Minibinder variants against a TehB-like protein

The target is a tellurite resistance methyltransferase TehB-like domain-containing protein from Bacillales, or possibly one domain of it. The site for the 93-residue minibinder is a strand with accessible backbone, flanked by helices and loops.

Target sequence: MKEKQKWNAKYEERLKEITMPIPNQRLTGMEPYLMSGGTALDIACGLGGNSYYLARLGYKVRGIDISDKAIQYVEEQAARNKLNIQAEVRDLTEVGSFQFKANFFDLVVVAYYLDRRLFPSIHHWVKVGGYVFMDTYYHSPKLESQRVSNDFLLQSNELLREFRDWKVLSYEEDERSGRQMIFCEKTK

Starting binder: MSKEEIEEKFNQKNGKVLYQKRIGKLTLYLLRQKDGYRLIFDYYDKETGKSPFVMTIDVNQLLSKEEVEELKEFGREIFKKLYKFLKKLEKKK

Backbone model:
Amino acid sequence: MKEKQKWNAKYEERLKEITMPIPNQRLTGMEPYLMSGGTALDIACGLGGNSYYLARLGYKVRGIDISDKAIQYVEEQAARNKLNIQAEVRDLTEVGSFQFKANFFDLVVVAYYLDRRLFPSIHHWVKVGGYVFMDTYYHSPKLESQRVSNDFLLQSNELLREFRDWKVLSYEEDERSGRQMIFCEKTK
Amino acid sequence: MSKEEIEEKFNQKNGKVLYQKRIGKLTLYLLRQKDGYRLIFDYYDKETGKSPFVMTIDVNQLLSKEEVEELKEFGREIFKKLYKFLKKLEKKK
């Protein structure tokens, strides 16, 4: 479990800094689409910034992350603030270690995380009429070298290709930050 | 508020998808940009994981509502021609 220990150590350091987790700003930019609420899955939720935001909008949030330190923090914050969040420790590196019903979530969020093996599952779990939000790193032509291996970087336009059968509502590539973002609706 | 009303409010936002079309392997997206628009044509082969054809066209000025509709139609005409051409190239392989 080297990945779990790595992330636990990172979150322990972040918690020492007394830094309040904030939601992804591109996610909050989609707020008009998010006002109807429903059920949401926050994949690799970390210290919970997106989960807290969605719960405050009225979502019933399921958060998953490999770090038990992060999940403990999320559960404590949810209890303290009476937020509708069920957070669980899951090994995201083991495909099949967690499963949900088809057509179950109104929203799936993946921020700063990439495992292409999850894409078929994400397509399966989202309700018709539901949304996916993804914002993570890609191979930007403006960045001479990136610290993250190709397994953790999208190619240009990759999310447009992955969700080509969906209604794409928003799409951005930011060459300076090396981030690719998609927000899309499942139509079938 | 309906999804259609939400989309109308978003039509001016950076990153908003104003139009999309897909036939087979070829997709077209019209994206609102900060100070203009971008058309993306992507011919994607899911079996190989490659896009042997990708084209982008940037319009680096704001357009009226009527001019945006003209841009959509321009994109649709390009799409038709590209699709026929790219299908011919597939058959040669």

All structures and binding outcomes here are computed predictions, not experimental measurements.

At the start, the binder's first helix lies against target P32 and Y33, the following loop pairs with target L169 and Y171, and its sheet reaches toward target L160, R161 and R164. Each candidate is compared computationally with the parent sequence, the best design up to that point.

The first candidate, Q20F/Y29I, scores far below the parent sequence. Binder Q20 and Y29, on neighbouring strands, originally hydrogen-bond to the target backbone, the former at W166 and V168, the latter at L160. Neither new side chain can do that, which may be why the binder adopts another pose, with F20 against target Y171 and I29 lacking a steady partner.

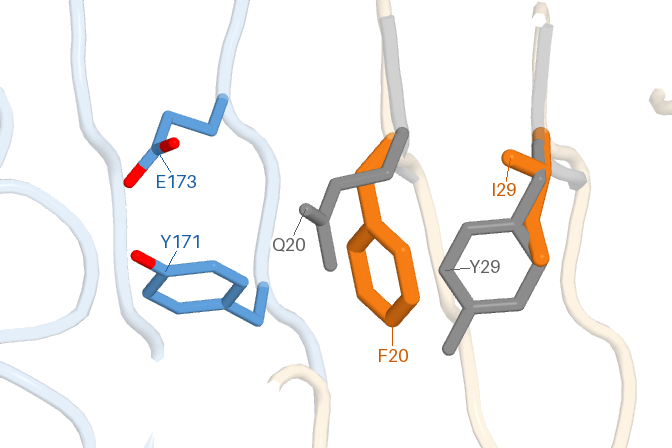
Q20F/Y29I near target Y171 and E173, with the old binder overlaid on the new pose, old side chains gray, new ones orange and target residues blue. Dashes in these pictures mark polar contacts in a single prediction; the discussion ignores those that don't recur across predictions.

V17I/T27E brings a predicted loss. In the binder's loop, V17 fits against target V168, L169 and S170 and pairs with the L169 backbone; isoleucine loses that pairing and the S170 contact. E27 gains a salt bridge to target R164, apparently too little to compensate.

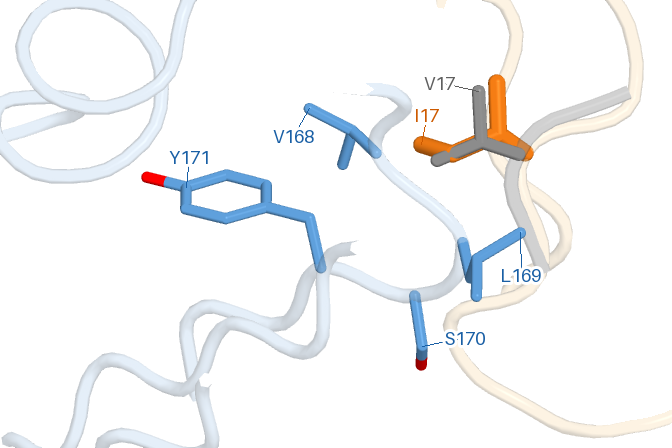
V17I beside target V168, L169, S170 and Y171.

With I6M/G15H/V17F/G24W, predicted binding is greatly reduced. The loop loses its backbone hydrogen bonds to target L169 and Y171, M6 only grazes target P32, and W24 finds no lasting contact. The unpaired loop is a plausible cause, though the changes cannot be separated.

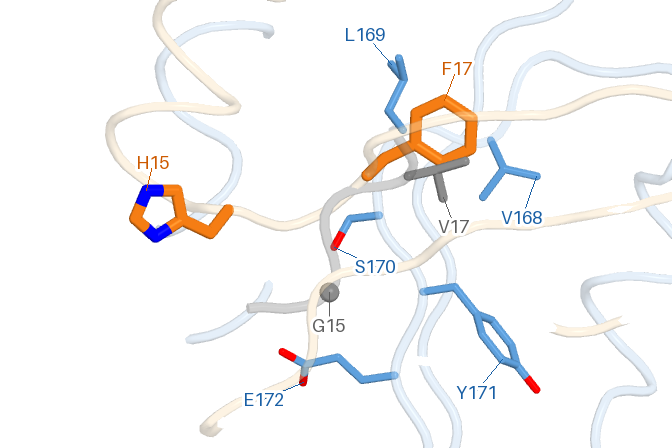
V17F and G15H along target V168 to E172.

I6L/K25N leaves predicted binding essentially unchanged. Leucine keeps the helix against target P32 but lets go of Y33, and position 25 has no steady contact either way. Binder K3 also loses its salt bridge to target E185, suggesting that this pair is dispensable.

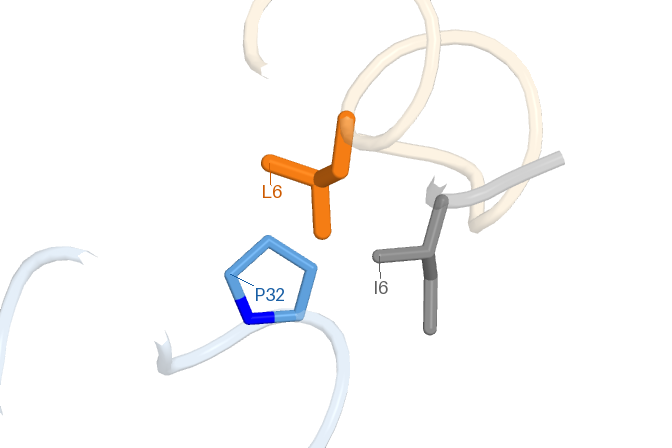
I6L at target P32, with the old binder overlaid on the new pose.

G15N/R22S/Y29L/D42E underperforms in silico. N15 adds hydrogen bonds to target S170 and E172, and E42 preserves the salt bridge to target R161. However, S22 gives up the salt bridge to target D165, and L29 lacks the hydroxyl that bonds to the target's L160 backbone. These losses probably outweigh the additions.

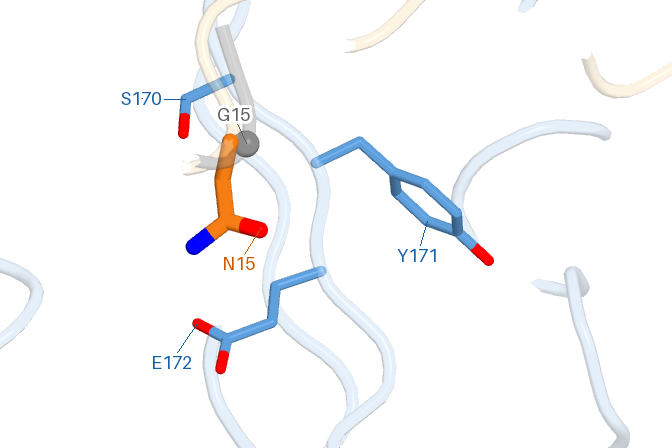
G15N beside target S170, Y171 and E172.

I6L/L31I is favored by the calculation and becomes the parent sequence. L6 again touches only target P32, while I31 rests on target Y171 as leucine did. Since I6L was neutral alongside K25N, L31I is the likelier contributor. The contacts do not explain the gain, though isoleucine generally suits a strand.

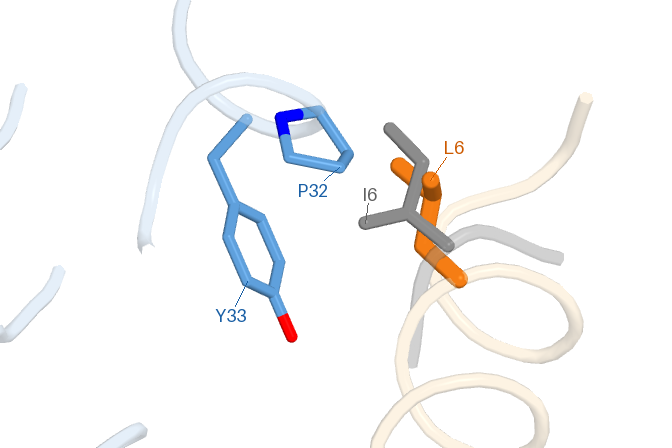
I6L against target P32 and Y33.

N14P/K16A gives a predicted gain, and both changes are carried forward. A16 loses the lysine's hydrogen bond to target Y33, and both new residues merely brush the target strand. The benefit may be conformational, with proline restricting the loop that pairs with the target.

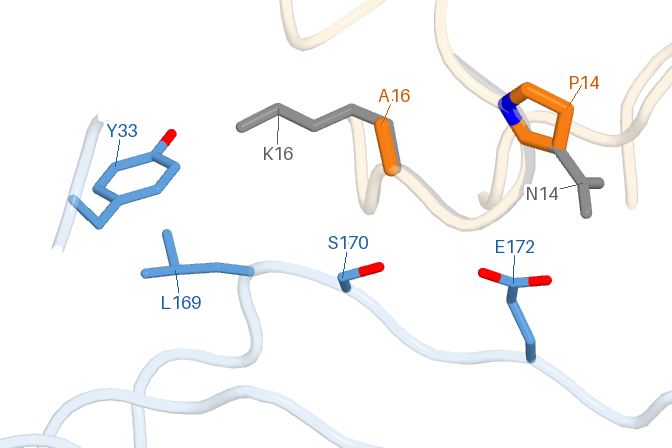
K16A and N14P near target Y33, L169, S170 and E172.

The candidate L6I/F10L/N11A/R22K outperforms the parent sequence in silico and replaces it. I6 and L10 now each cover both target P32 and Y33, although the phenylalanine's contact with target M30 is gone. K22 retains the salt bridge to target D165, and A11 stays off the interface. Binder K3 regains target E185 and E7 regains target Y33, suggesting a better seated helix, but no single change can take the credit.

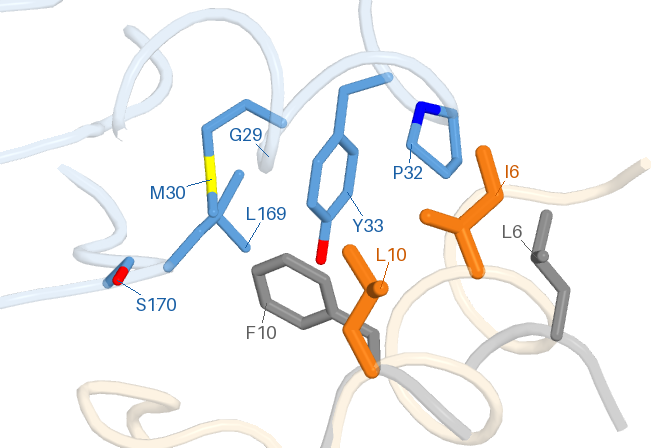
F10L and L6I among target G29, M30, P32 and Y33.

K3L/Q20L/K22W/Y44W is disfavored by the calculation. L3 trades the salt bridge to target E185 for packing on Y33, K167 and L169, and W44 keeps the tyrosine's partners. L20 cannot hydrogen-bond to the backbone of target W166 and V168, nor can W22 pair with the charge of target D165. Hydrophobic bulk seems a poor substitute for these polar links.

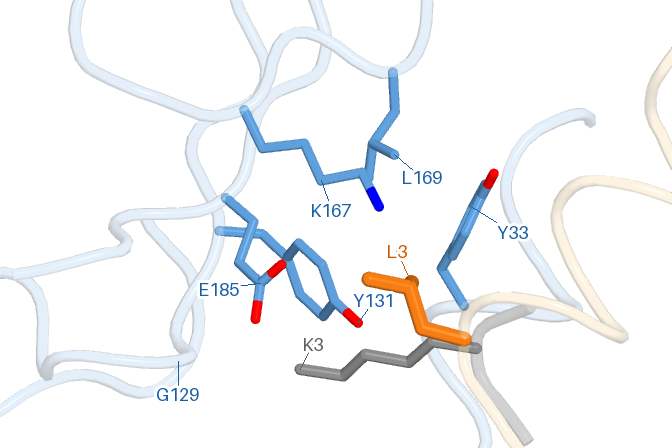
K3L near target Y33, K167, L169 and E185.

E7Q/G15S scores about level with the parent sequence, which stays. Q7 turns the salt bridge with target K167 into a hydrogen bond and loses its packing on Y33 and L169. S15 keeps the loop's backbone bonds and adds one from its hydroxyl to target S170, with no net benefit for the pair.

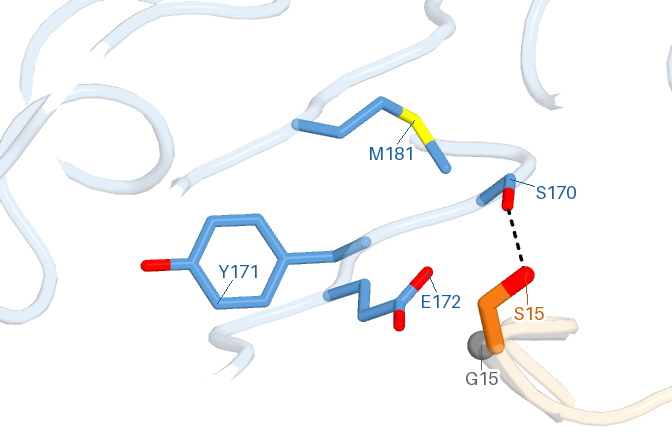
G15S beside target S170, Y171, E172 and M181.

A large predicted loss follows G15I/V17G. I15 touches target E172 but no longer pairs with the Y171 backbone. G17 keeps its backbone bond to target L169, yet has no side chain to cover V168, L169 and S170. Both the lost pairing and the lost packing probably matter.

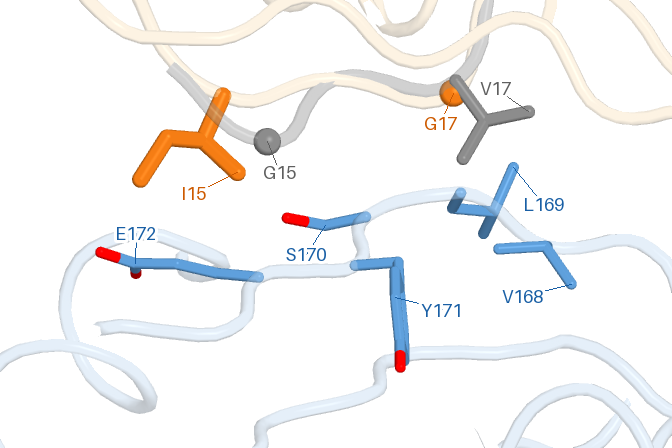
G15I and V17G along target V168 to E172.

For I6L/L10F, predicted binding is about the same, and neither change is kept. L6 holds target P32 and Y33, while F10 exchanges target P32 for M30 and S170 and stays on Y33. This patch appears to accept several hydrophobic shapes.

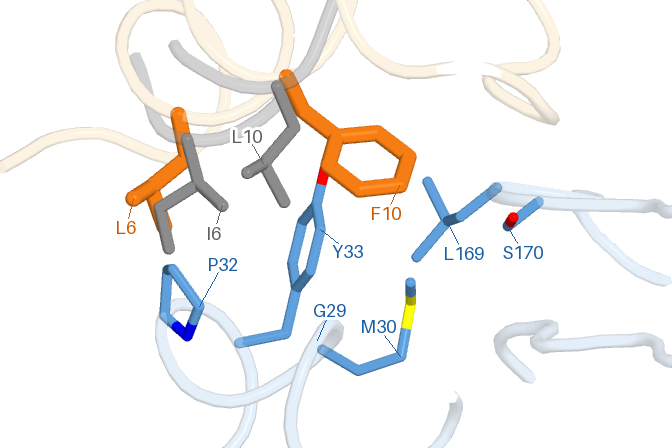
L10F and I6L near target M30, P32, Y33 and S170.

I6N/Y29W scores below the parent sequence. N6 stays against target P32 and Y33 and bonds to the P32 backbone, but puts an amide on a largely nonpolar patch. W29 reaches target R164 while losing the hydrogen bond to the L160 backbone. Either change could be responsible.

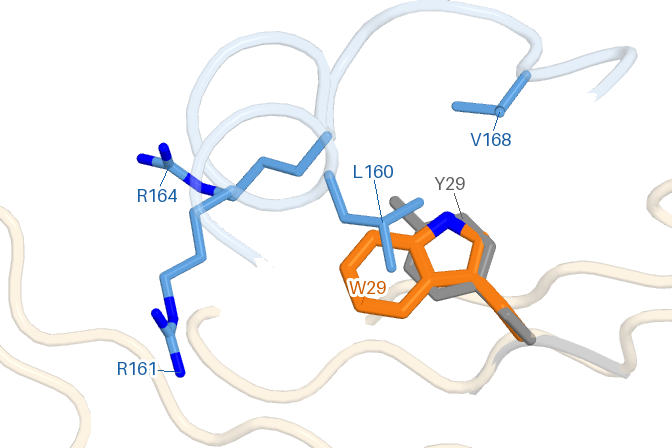
Y29W among target L160, R161, R164 and V168.

Q12G/K22R/G24E/L89I is neutral in the calculation and is not retained. Arginine bridges to target D165 as lysine does and adds a bond to the R164 backbone, while E24 loses the glycine's backbone bond to that same target residue. Binder positions 12 and 89 make no stable contact. Either basic residue seems to serve at 22.

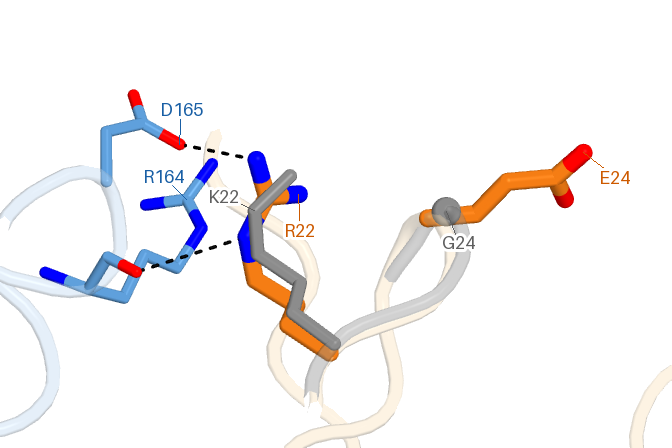
K22R and G24E beside target R164 and D165.

K3M/S51Y yields neither a predicted gain nor a loss, so the parent sequence stands. M3 leaves target E185 for Y33, Y131 and L169, and Y51 lies against target R161 where serine hydrogen-bonded to it. Here packing may roughly repay the polar contacts it replaces.

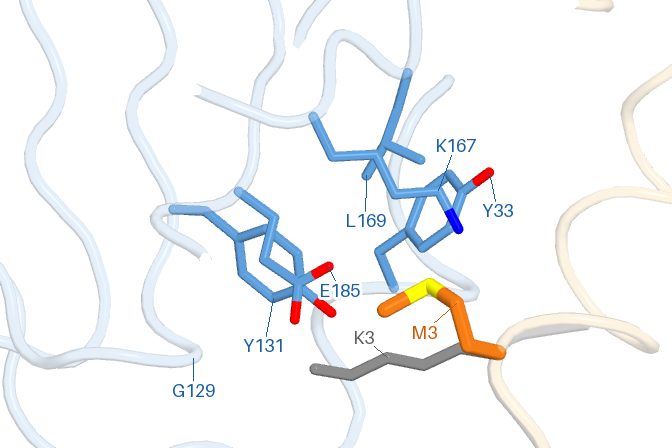
K3M near target Y33, Y131, L169 and E185.

E7V/G15Y scores on a par with the parent sequence and is set aside. V7 keeps target Y33 but loses L169 and the salt bridge to K167. Y15 leans on target E172 with the backbone bonds to S170 and Y171 intact, so a large residue appears tolerable here if the pairing survives.

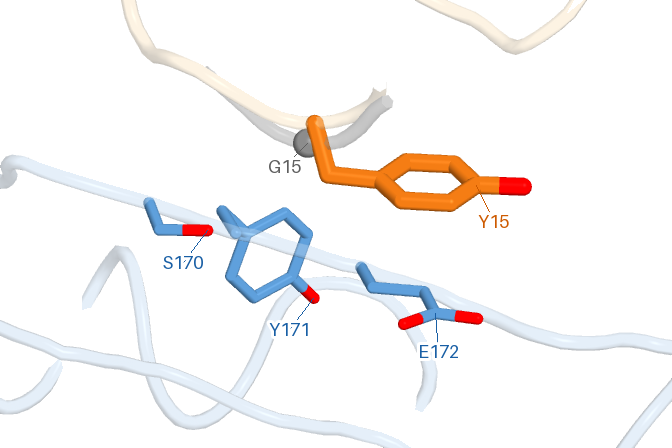
G15Y beside target S170, Y171 and E172.

With V17I/Y29E, predicted binding is reduced. I17 covers the same target residues as valine but again loses the backbone bond to L169. E29 still touches target L160, without the tyrosine's hydrogen bond or its packing on V168. Both losses echo earlier disfavored candidates, and both may contribute.

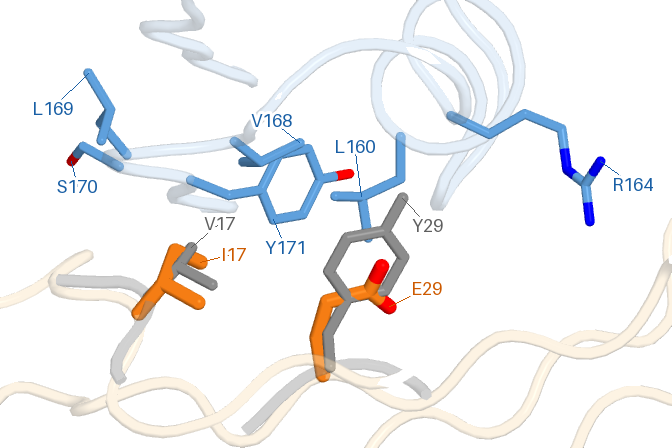
V17I and Y29E near target L160, R164 and V168 to Y171.

E7L/G15S/A16Y/K25E underperforms by a wide margin in silico. L7 loses target K167 and L169, Y16 makes only glancing contact, and S15 and E25 keep their backbone bonds. Binder I6 also slips off target Y33, and S51 loses its bond to target R161. Because similar changes at 7 and 15 were tolerated, suspicion falls on the bulk at 16 or the charge reversal at 25, but the contacts do not settle it.

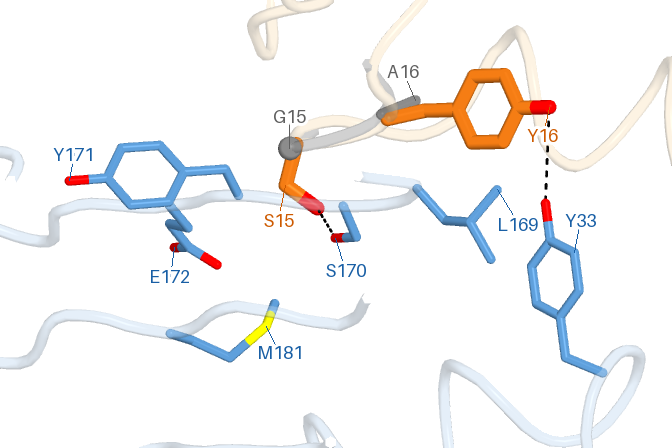
G15S and A16Y near target Y33 and L169 to E172.

The best design overall is the one produced by L6I/F10L/N11A/R22K. With position 6 back at isoleucine, it differs from the start by F10L/N11A/N14P/K16A/R22K/L31I. It scores far above the start, and its interface is predicted with confidence.

Final binder: MSKEEIEEKLAQKPGAVLYQKKIGKLTLYLIRQKDGYRLIFDYYDKETGKSPFVMTIDVNQLLSKEEVEELKEFGREIFKKLYKFLKKLEKKK

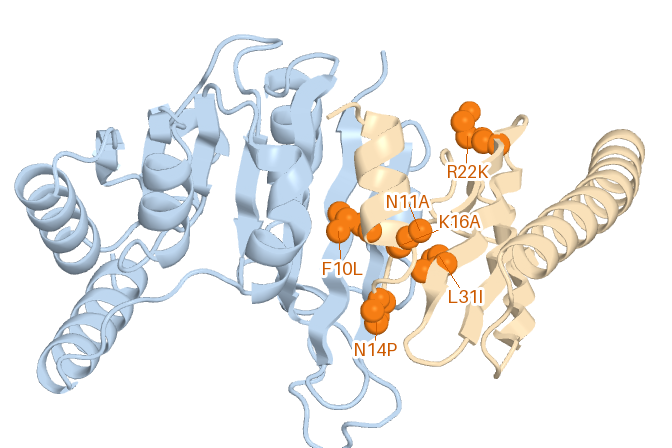
The final complex, with the target pale blue, the binder pale orange and side chains that differ from the start as orange spheres.

The predictions favor a binder whose loop pairs with the backbone of target L169 and Y171. That means valine at binder position 17 and a residue at 15 that preserves the pairing, such as glycine, with P14 and A16 alongside. On the binder's sheet, they favor Q20 and Y29 for hydrogen bonds to the target backbone, lysine or arginine at 22 facing target D165, and isoleucine at 31 on target Y171. The best design also keeps binder D42 paired with target R161. On the helix, hydrophobic residues at 6 and 10 suit target P32 and Y33, while the charges at 3 and 7 appear negotiable.

The calculation disfavors candidates that enlarge or remove the side chain of binder V17, replace Q20 or Y29, or drop the positive charge at 22. These changes always come with others, so each warning is an inference, but together they argue against trading hydrogen bonds to the target's backbone for extra bulk.